# Shaping a minibinder against pseudouridine synthase C

Our target was ribosomal large subunit pseudouridine synthase C from Betaproteobacteria, an enzyme that converts uridine to pseudouridine in ribosomal RNA. The site consisted mainly of strands and their neighbouring loops.

Here is the target sequence, possibly a single domain: MLVAGRWMEPLRHVRLPLLKYLLVSGERRVRVATEGKTAHTVFRLLARWQRFSLLEAELRTGRTHQIRVHLAHLGHPVAGDEKYGDFALNRVLAREGLKRMFLHAAQMRLPHPLAGTELQLKAALPPALVAFLQGIAARERQDHGEKI

And here is the 63-residue starting binder: QLTIEFDRDDEDFNVFRIREGGRRVIVRVSNDGSSLRFIFDNDGDVEYIEVDDFDSDYFFRII

Folding the sequences together gives this model.
Amino acid sequence: MLVAGRWMEPLRHVRLPLLKYLLVSGERRVRVATEGKTAHTVFRLLARWQRFSLLEAELRTGRTHQIRVHLAHLGHPVAGDEKYGDFALNRVLAREGLKRMFLHAAQMRLPHPLAGTELQLKAALPPALVAFLQGIAARERQDHGEKI
Amino acid sequence: QLTIEFDRDDEDFNVFRIREGGRRVIVRVSNDGSSLRFIFDNDGDVEYIEVDDFDSDYFFRII
């Protein structure tokens, strides 16, 4: 996932319990809470820019919105996240070509729910997300007033 | 013979098609990897199995 800010650790274990709750509107949300269900995410740094970091996550548990809430709680919200993200930043990113949340399930291995045999599902990063990544360095050079 | 094919990326899911002999299975995976829906079509008998709220027997790599 692409996150706001500079993630400094090559690898980080995040063990923060998660609690589902309802908004006044009746919409479901998730927050970090000691009374919540145990949740564990492992984050690895893949790349870092001046304003963003690219992370890979391994799910040790799979709770609703787990990655998004863990990252938002740590001050590194997922780029394009309309529930837990930085909404002002998301407007800037949309103008720069990010039209969806930068979060993608790349590889999954799990038992087949009926047969019990191992399934391996793989999905390449979508072309729109690849294109957005390829543009980050150039946009940062423009923001720094690169001399002609 | 088991075959697995990535079908499409949706704004909210990845979709896979699986053939298990004569049975077709569609798998929808949320972009955050926290939920999967298996849709089994056994000669017109359609079943759904949700995989969510899971513990460590799985390996999920999310980018």

Every structure and every shift in binding came from computation, and none was checked by experiment.

At the outset, the binder's last strand formed backbone hydrogen bonds with the target's strands. Its other strands covered a hydrophobic patch around target L110, L119 and L121, and its aspartates met target K37, R63 and R100. Each round made substitutions in the best design so far, which we'll call the working design.

## Round 1: E11P, V25Y, N31Q, Y58F

We began with E11P, V25Y, N31Q and Y58F, and predicted binding was stronger than at the start. The longer Q31 reached target H104 and added a hydrogen bond to the A105 backbone, while binder P11 settled against target R100. Y25 hydrogen-bonded to target H112 in place of binder E20, and F58 kept the tyrosine's contacts. No substitution could be credited alone, and all four entered the working design.

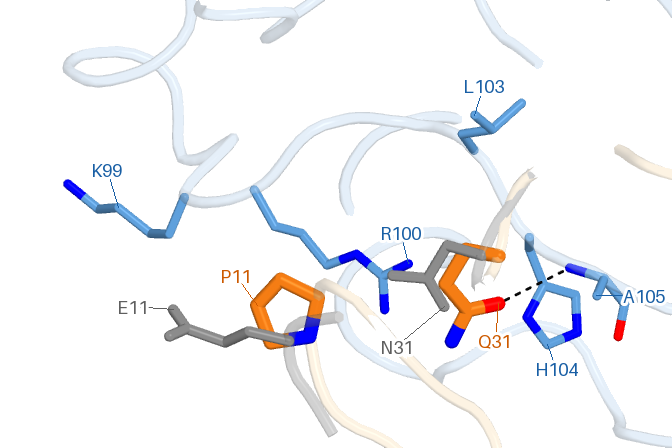
N31Q and E11P are shown near target R100, H104 and A105, with old side chains gray, new ones orange and target residues blue. These views use one predicted model apiece and draw its polar contacts as dashes; only those that persist from model to model count as bonds in the text.

## Round 2: I4V, D10E, F16Y

For I4V, D10E and F16Y, the predicted direction of binding was downward. The shorter V4 drew back from target L121, suggesting a loss of hydrophobic packing. Y16 kept the old contacts with target L121 and K122, and E10 found no lasting partner. The variant was set aside.

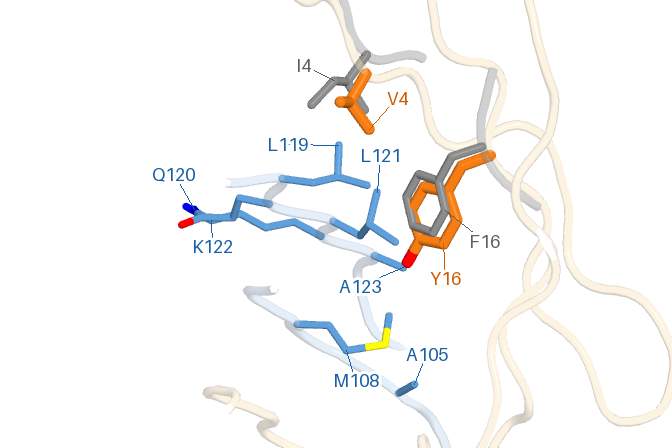
F16Y and I4V appear beside target L119, L121 and K122.

## Round 3: I4R, Q31M, I49F

Against the working design, the I4R, Q31M and I49F variant ranked far lower for predicted binding and was dropped. R4 left target L121, a poor partner for a charged group. M31 found new neighbours but lacked the amide that had bonded to target A105, while F49 touched the same residues as before. Binder D9 also lost its salt bridge to target R100.

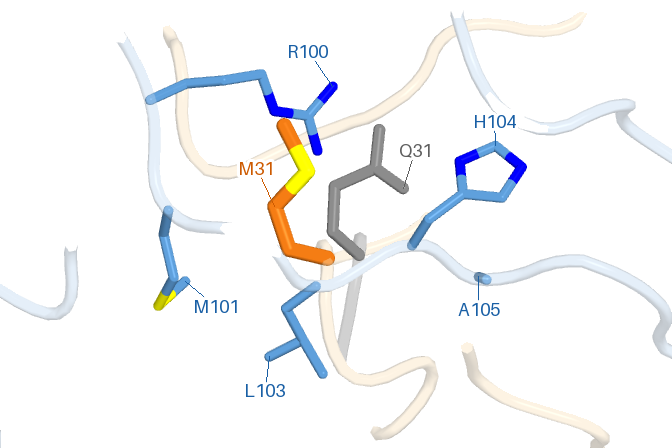
Q31M is shown with target R100, M101, L103 and A105.

## Round 4: S34Q, F54A

With S34Q and F54A, modelled binding worsened. Q34 reached target G62, but A54 gave up the packing and backbone hydrogen bonds along the target's T61–R63 loop. Next door, binder D53 lost its salt bridge to target K37, so the ring may have braced this whole binder loop. Neither substitution was kept.

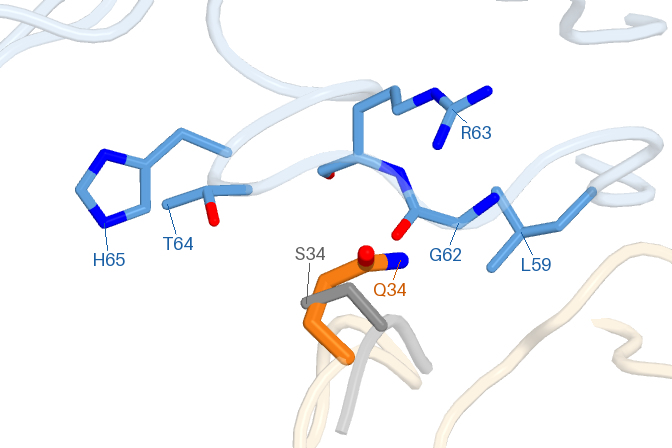
S34Q appears beside target G62, R63 and T64.

## Round 5: Q31G, F58M, R61E

Q31G, F58M and R61E left a far weaker binder in the prediction, and were discarded. On the last strand, R61 had formed a salt bridge with target E56. Glutamate kept the backbone pairing but brought like charges together, probably at a cost. G31 also lost its hold on target H104 and A105, whereas M58 preserved the earlier contacts.

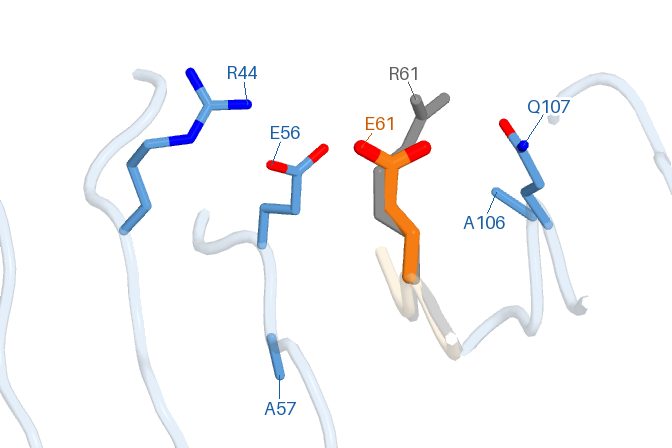
R61E is shown with target E56, A106 and Q107.

## Round 6: N14D, F54H

If N14D and F54H were made, the binder was expected to bind far worse, so the working design stood. N14's hydrogen bond to the target A105 backbone disappeared, perhaps because aspartate cannot donate one. H54 retained its backbone bonds but no longer rested on target T61, and binder D9 and P11 lost their contacts with target R100.

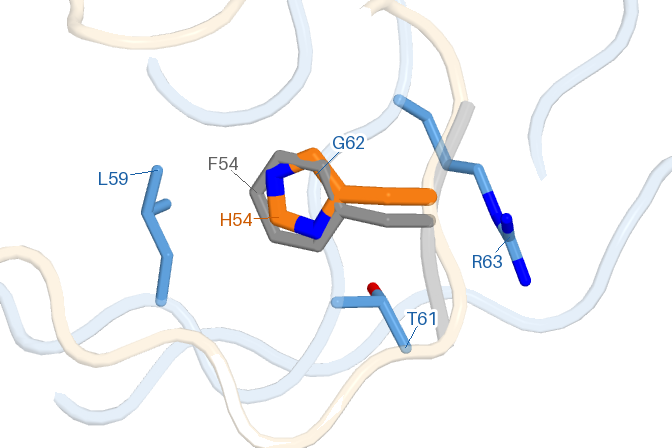
F54H appears alongside target T61, G62 and R63.

## Round 7: F54W, F58Y, F60I, I62V

Next came F54W, F58Y, F60I and I62V, and computed binding was on par with the working design. W54 extended to target L59, while the smaller V62 let go of target L59 and A105. Y58 and I60 kept their predecessors' contacts, and the strand pairing survived. Gains and losses may have cancelled, and nothing was carried forward.

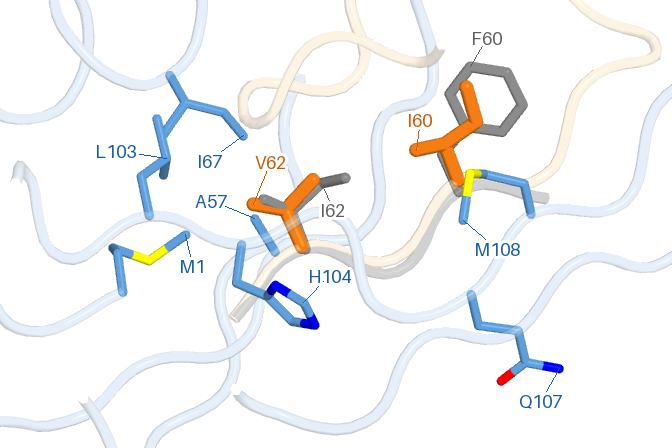
I62V and F60I are shown among target M1, I67, L103 and M108.

## Round 8: N14H, D32L

For N14H and D32L, predicted binding pointed steeply downward, and both were dropped. H14 kept the hydrogen bond to target A105 and added packing, and L32 reached target M101. Those local contacts didn't explain the result. Nearby, though, binder D9 and P11 came away from target R100, and binder Q31 from target H104, suggesting that the new side chains displaced their neighbours.

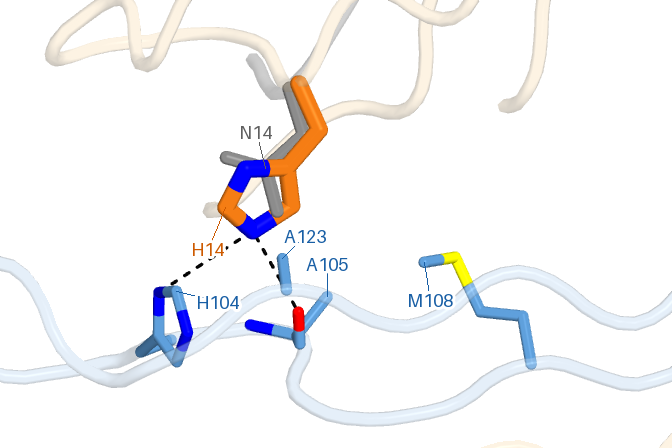
N14H appears with target H104, A105 and A123.

## Round 9: D32S, L36V, F54I

Compared with the working design, the D32S, L36V and F54I variant placed lower for predicted binding and went no further. S32 stayed peripheral, and the shorter V36 only grazed target L110. I54 still touched target G62 but lost the backbone hydrogen bonds, and binder D53 again parted from target K37. Like alanine, isoleucine seemed unable to support the loop as a ring did.

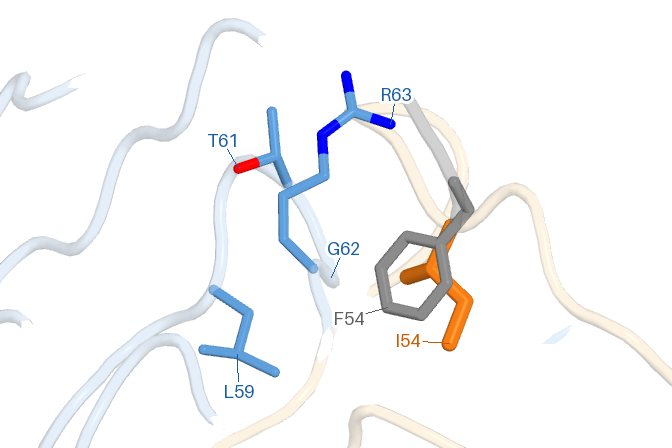
F54I is shown near target T61, G62 and R63.

## Round 10: F16N, E20Y, Y25F, I49L

With F16N, E20Y, Y25F and I49L, predicted binding worsened sharply, and the working design remained. The binder could not be placed reliably, so there were no new contacts to interpret. We can only suspect the loss of F16's ring, which had lain against target L121 and K122, or of Y25's hydrogen bond to target H112.

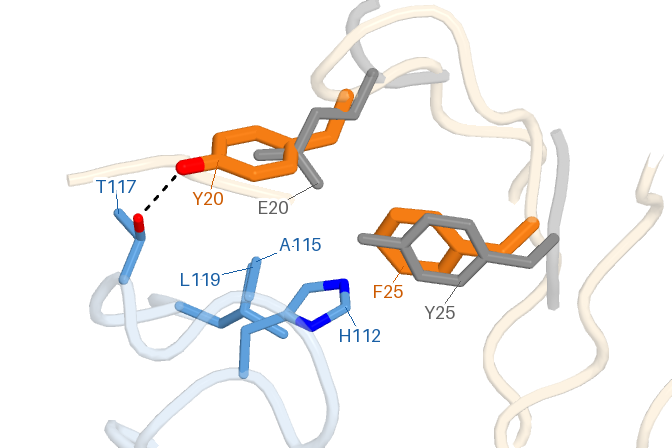
E20Y and Y25F are drawn with target H112, A115 and T117.

## Round 11: P11W, V27G, F58H, F60M

P11W, V27G, F58H and F60M left a much weaker predicted binder and were rejected. Again, no trustworthy bound arrangement emerged. The original side chains had made nonpolar contacts, including V27 with target L121 and F58 with target L110 and P111. Glycine might also have destabilized the binder's third strand, but the cause remained uncertain.

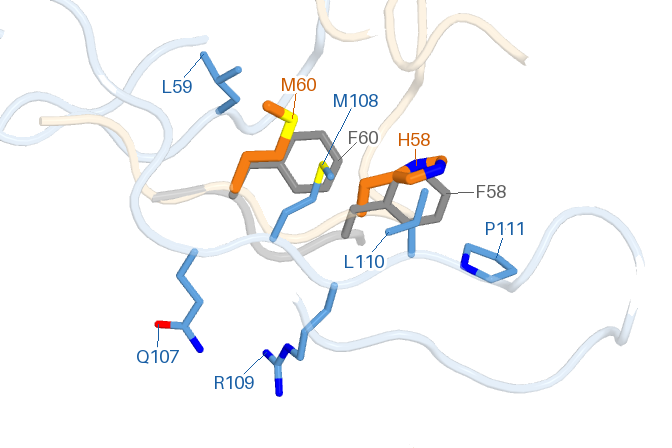
F60M and F58H are drawn with target L59, M108, L110 and P111.

## Round 12: D32L, S34T, D55L

Given D32L, S34T and D55L, the binder was expected to bind far less well. L55 gave up the salt bridge to target R63 and gained nothing, and T34 had no stable partner. L32 lay against target M101 and L103, apparently too little to repay the loss of charge from these loops. None was retained.

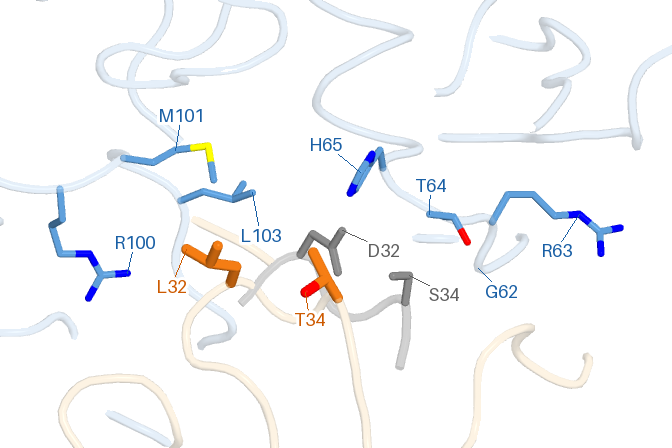
D32L and S34T appear with target R63, H65, M101 and L103.

## Round 13: E20L, F54W

Here the variant carried E20L and F54W, and its predicted binding was stronger than the working design's. On the second strand, E20 had only skimmed target H112, A115 and T117, and leucine nestled against them, although binder Y25 lost its hydrogen bond. W54 preserved the loop's backbone bonds and reached target L59.

Broader nonpolar contact plausibly helped, but W54 had also appeared in the unchanged outcome of round 7, so its share was unclear. Both substitutions joined the working design.

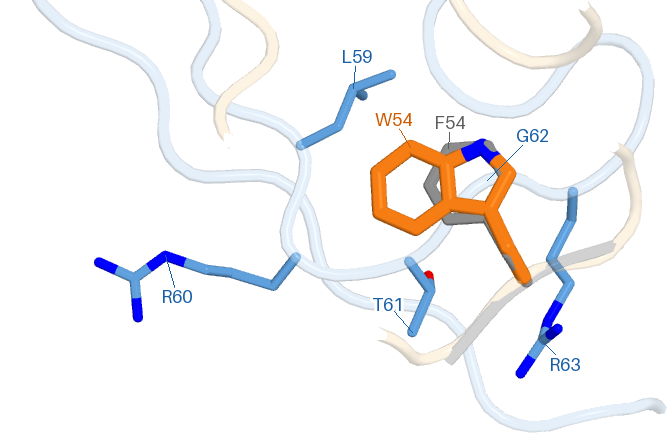
F54W is shown beside target L59, T61, G62 and R63.

## Round 14: D10T, S30A, I62A

For D10T, S30A and I62A, the computed direction of binding was upward. T10 and A30 stayed at the margins of the interface. A62 shed isoleucine's packing against target M1, L59, I67, L103 and A105, keeping the backbone bond to target A57. Meanwhile binder L36 and W54 gained contact with target M108, and binder F16 and V29 lost it.

Perhaps the smaller side chain let the binder reseat, though the contacts offered no clear explanation. All three entered the working design.

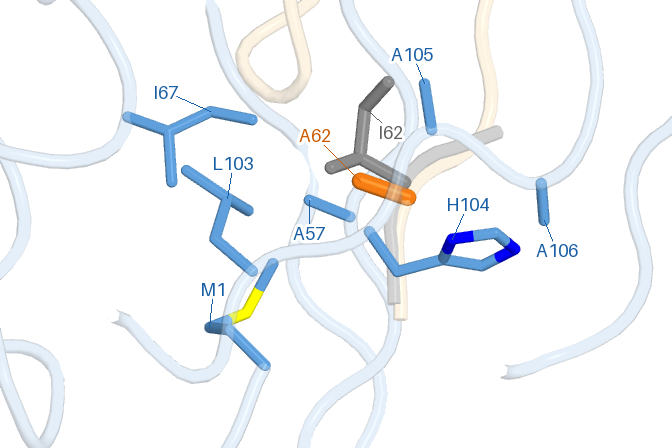
I62A appears among target M1, A57, I67 and L103.

## Round 15: D32L, F59L

Set against this working design, the D32L and F59L variant ranked far lower for modelled binding and was discarded. Binder D32 had by now acquired a hydrogen bond to the target H65 backbone, which leucine traded for contact with target M101. The binder's new L59 kept the same partners, target E58, Q107 and R109. Suspicion therefore fell on D32L, although it was never tried alone.

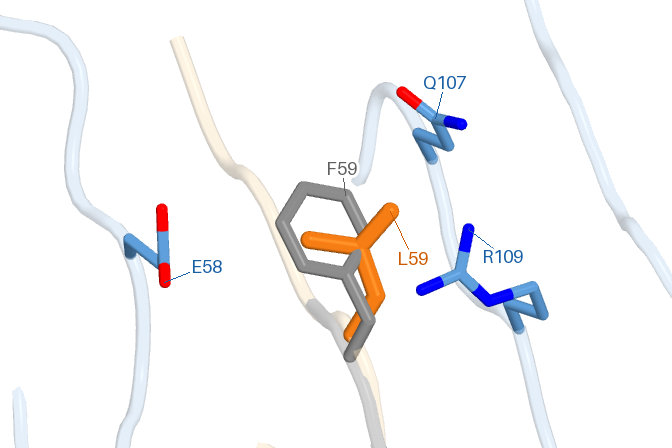
F59L is shown with target E58, Q107 and R109.

## Round 16: I18W, S34T, F38L, V51M

With I18W, S34T, F38L and V51M, predicted binding deteriorated greatly. On the fourth strand, F38 had spanned target L110, H112, P113 and L119, whereas leucine reached only P113. W18 stayed on target L119, but binder L20 and Y25 lost packing nearby. Added contacts from T34 and M51 apparently could not compensate, and the working design stood.

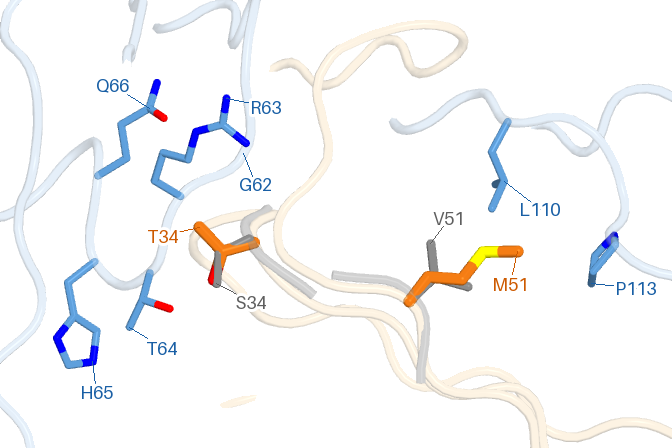
S34T and V51M appear with target G62, R63, L110 and P113.

## Round 17: I4T, D9N, Q31Y, V51M

I4T, D9N, Q31Y and V51M left the binder weaker by prediction and were not adopted. Neutral N9 lost the salt bridge to target R100, and Y31 hydrogen-bonded to that arginine instead of the target A105 backbone. T4 exchanged packing against target L119 for a bond to the Q120 backbone, while binder M51 added target L110. The new interactions seemed worth less than the old.

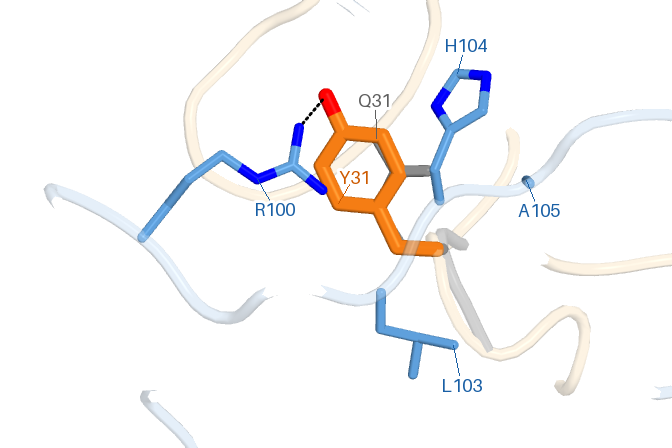
Q31Y is shown near target R100, L103, H104 and A105.

## Round 18: Q31A, V51A, F60W

If Q31A, V51A and F60W were made, binding was expected to be much worse, so none was kept. A31 could bond to target A105 only through its backbone, and A51 no longer reached target P113. W60 maintained the strand pairing but lost contact with target A105. Trimming two side chains while enlarging another may have spoiled the fit.

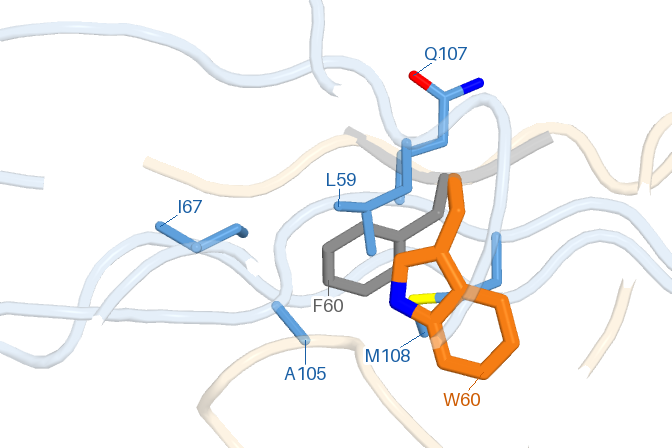
F60W appears with target L59, A105 and M108.

## What this target wanted from a binder

The best design came from round 14 and carried D10T, E11P, E20L, V25Y, S30A, N31Q, F54W, Y58F and I62A. Its predicted binding was far better than the starting design's, and its interface was modelled with confidence.

Here is its sequence: QLTIEFDRDTPDFNVFRIRLGGRRYIVRVAQDGSSLRFIFDNDGDVEYIEVDDWDSDFFFRAI

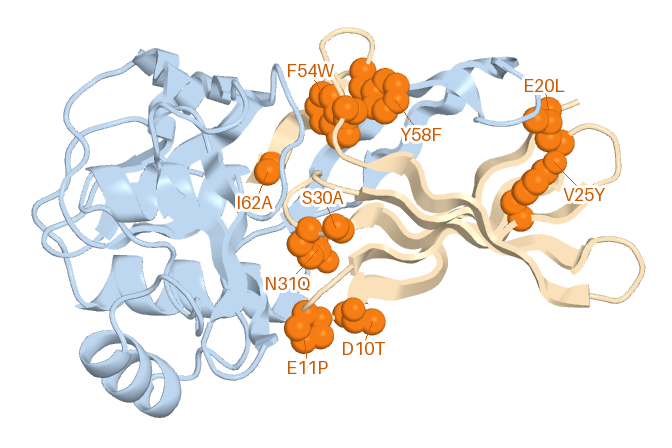
The final complex shows the target in pale blue and the binder in pale orange, with side chains changed from the start as orange spheres.

Because substitutions always came in groups, our lessons about single positions are inferences. The predictions favored a last strand, binder residues 59 to 63, paired with the target's backbone, with positive R61 facing target E56. Alanine sufficed at position 62.

Over the target's patch from L110 to L121, they favored hydrophobic binder side chains: aliphatic I4 and L20, and aromatic F16, F38 and F58. Along the target's T61–R63 loop, they favored a large aromatic at binder position 54, flanked by acidic D53 and D55. They also favored keeping binder D9 for target R100, the amides of binder N14 and Q31 for the target A105 backbone, and binder D32 for the target H65 backbone.

The changes to avoid, by these predictions, were a negative charge opposite target E56, leucine in place of binder D32 or D55, smaller or charged side chains over the hydrophobic patch, and extra packing bought at the expense of the salt bridges and hydrogen bonds just named.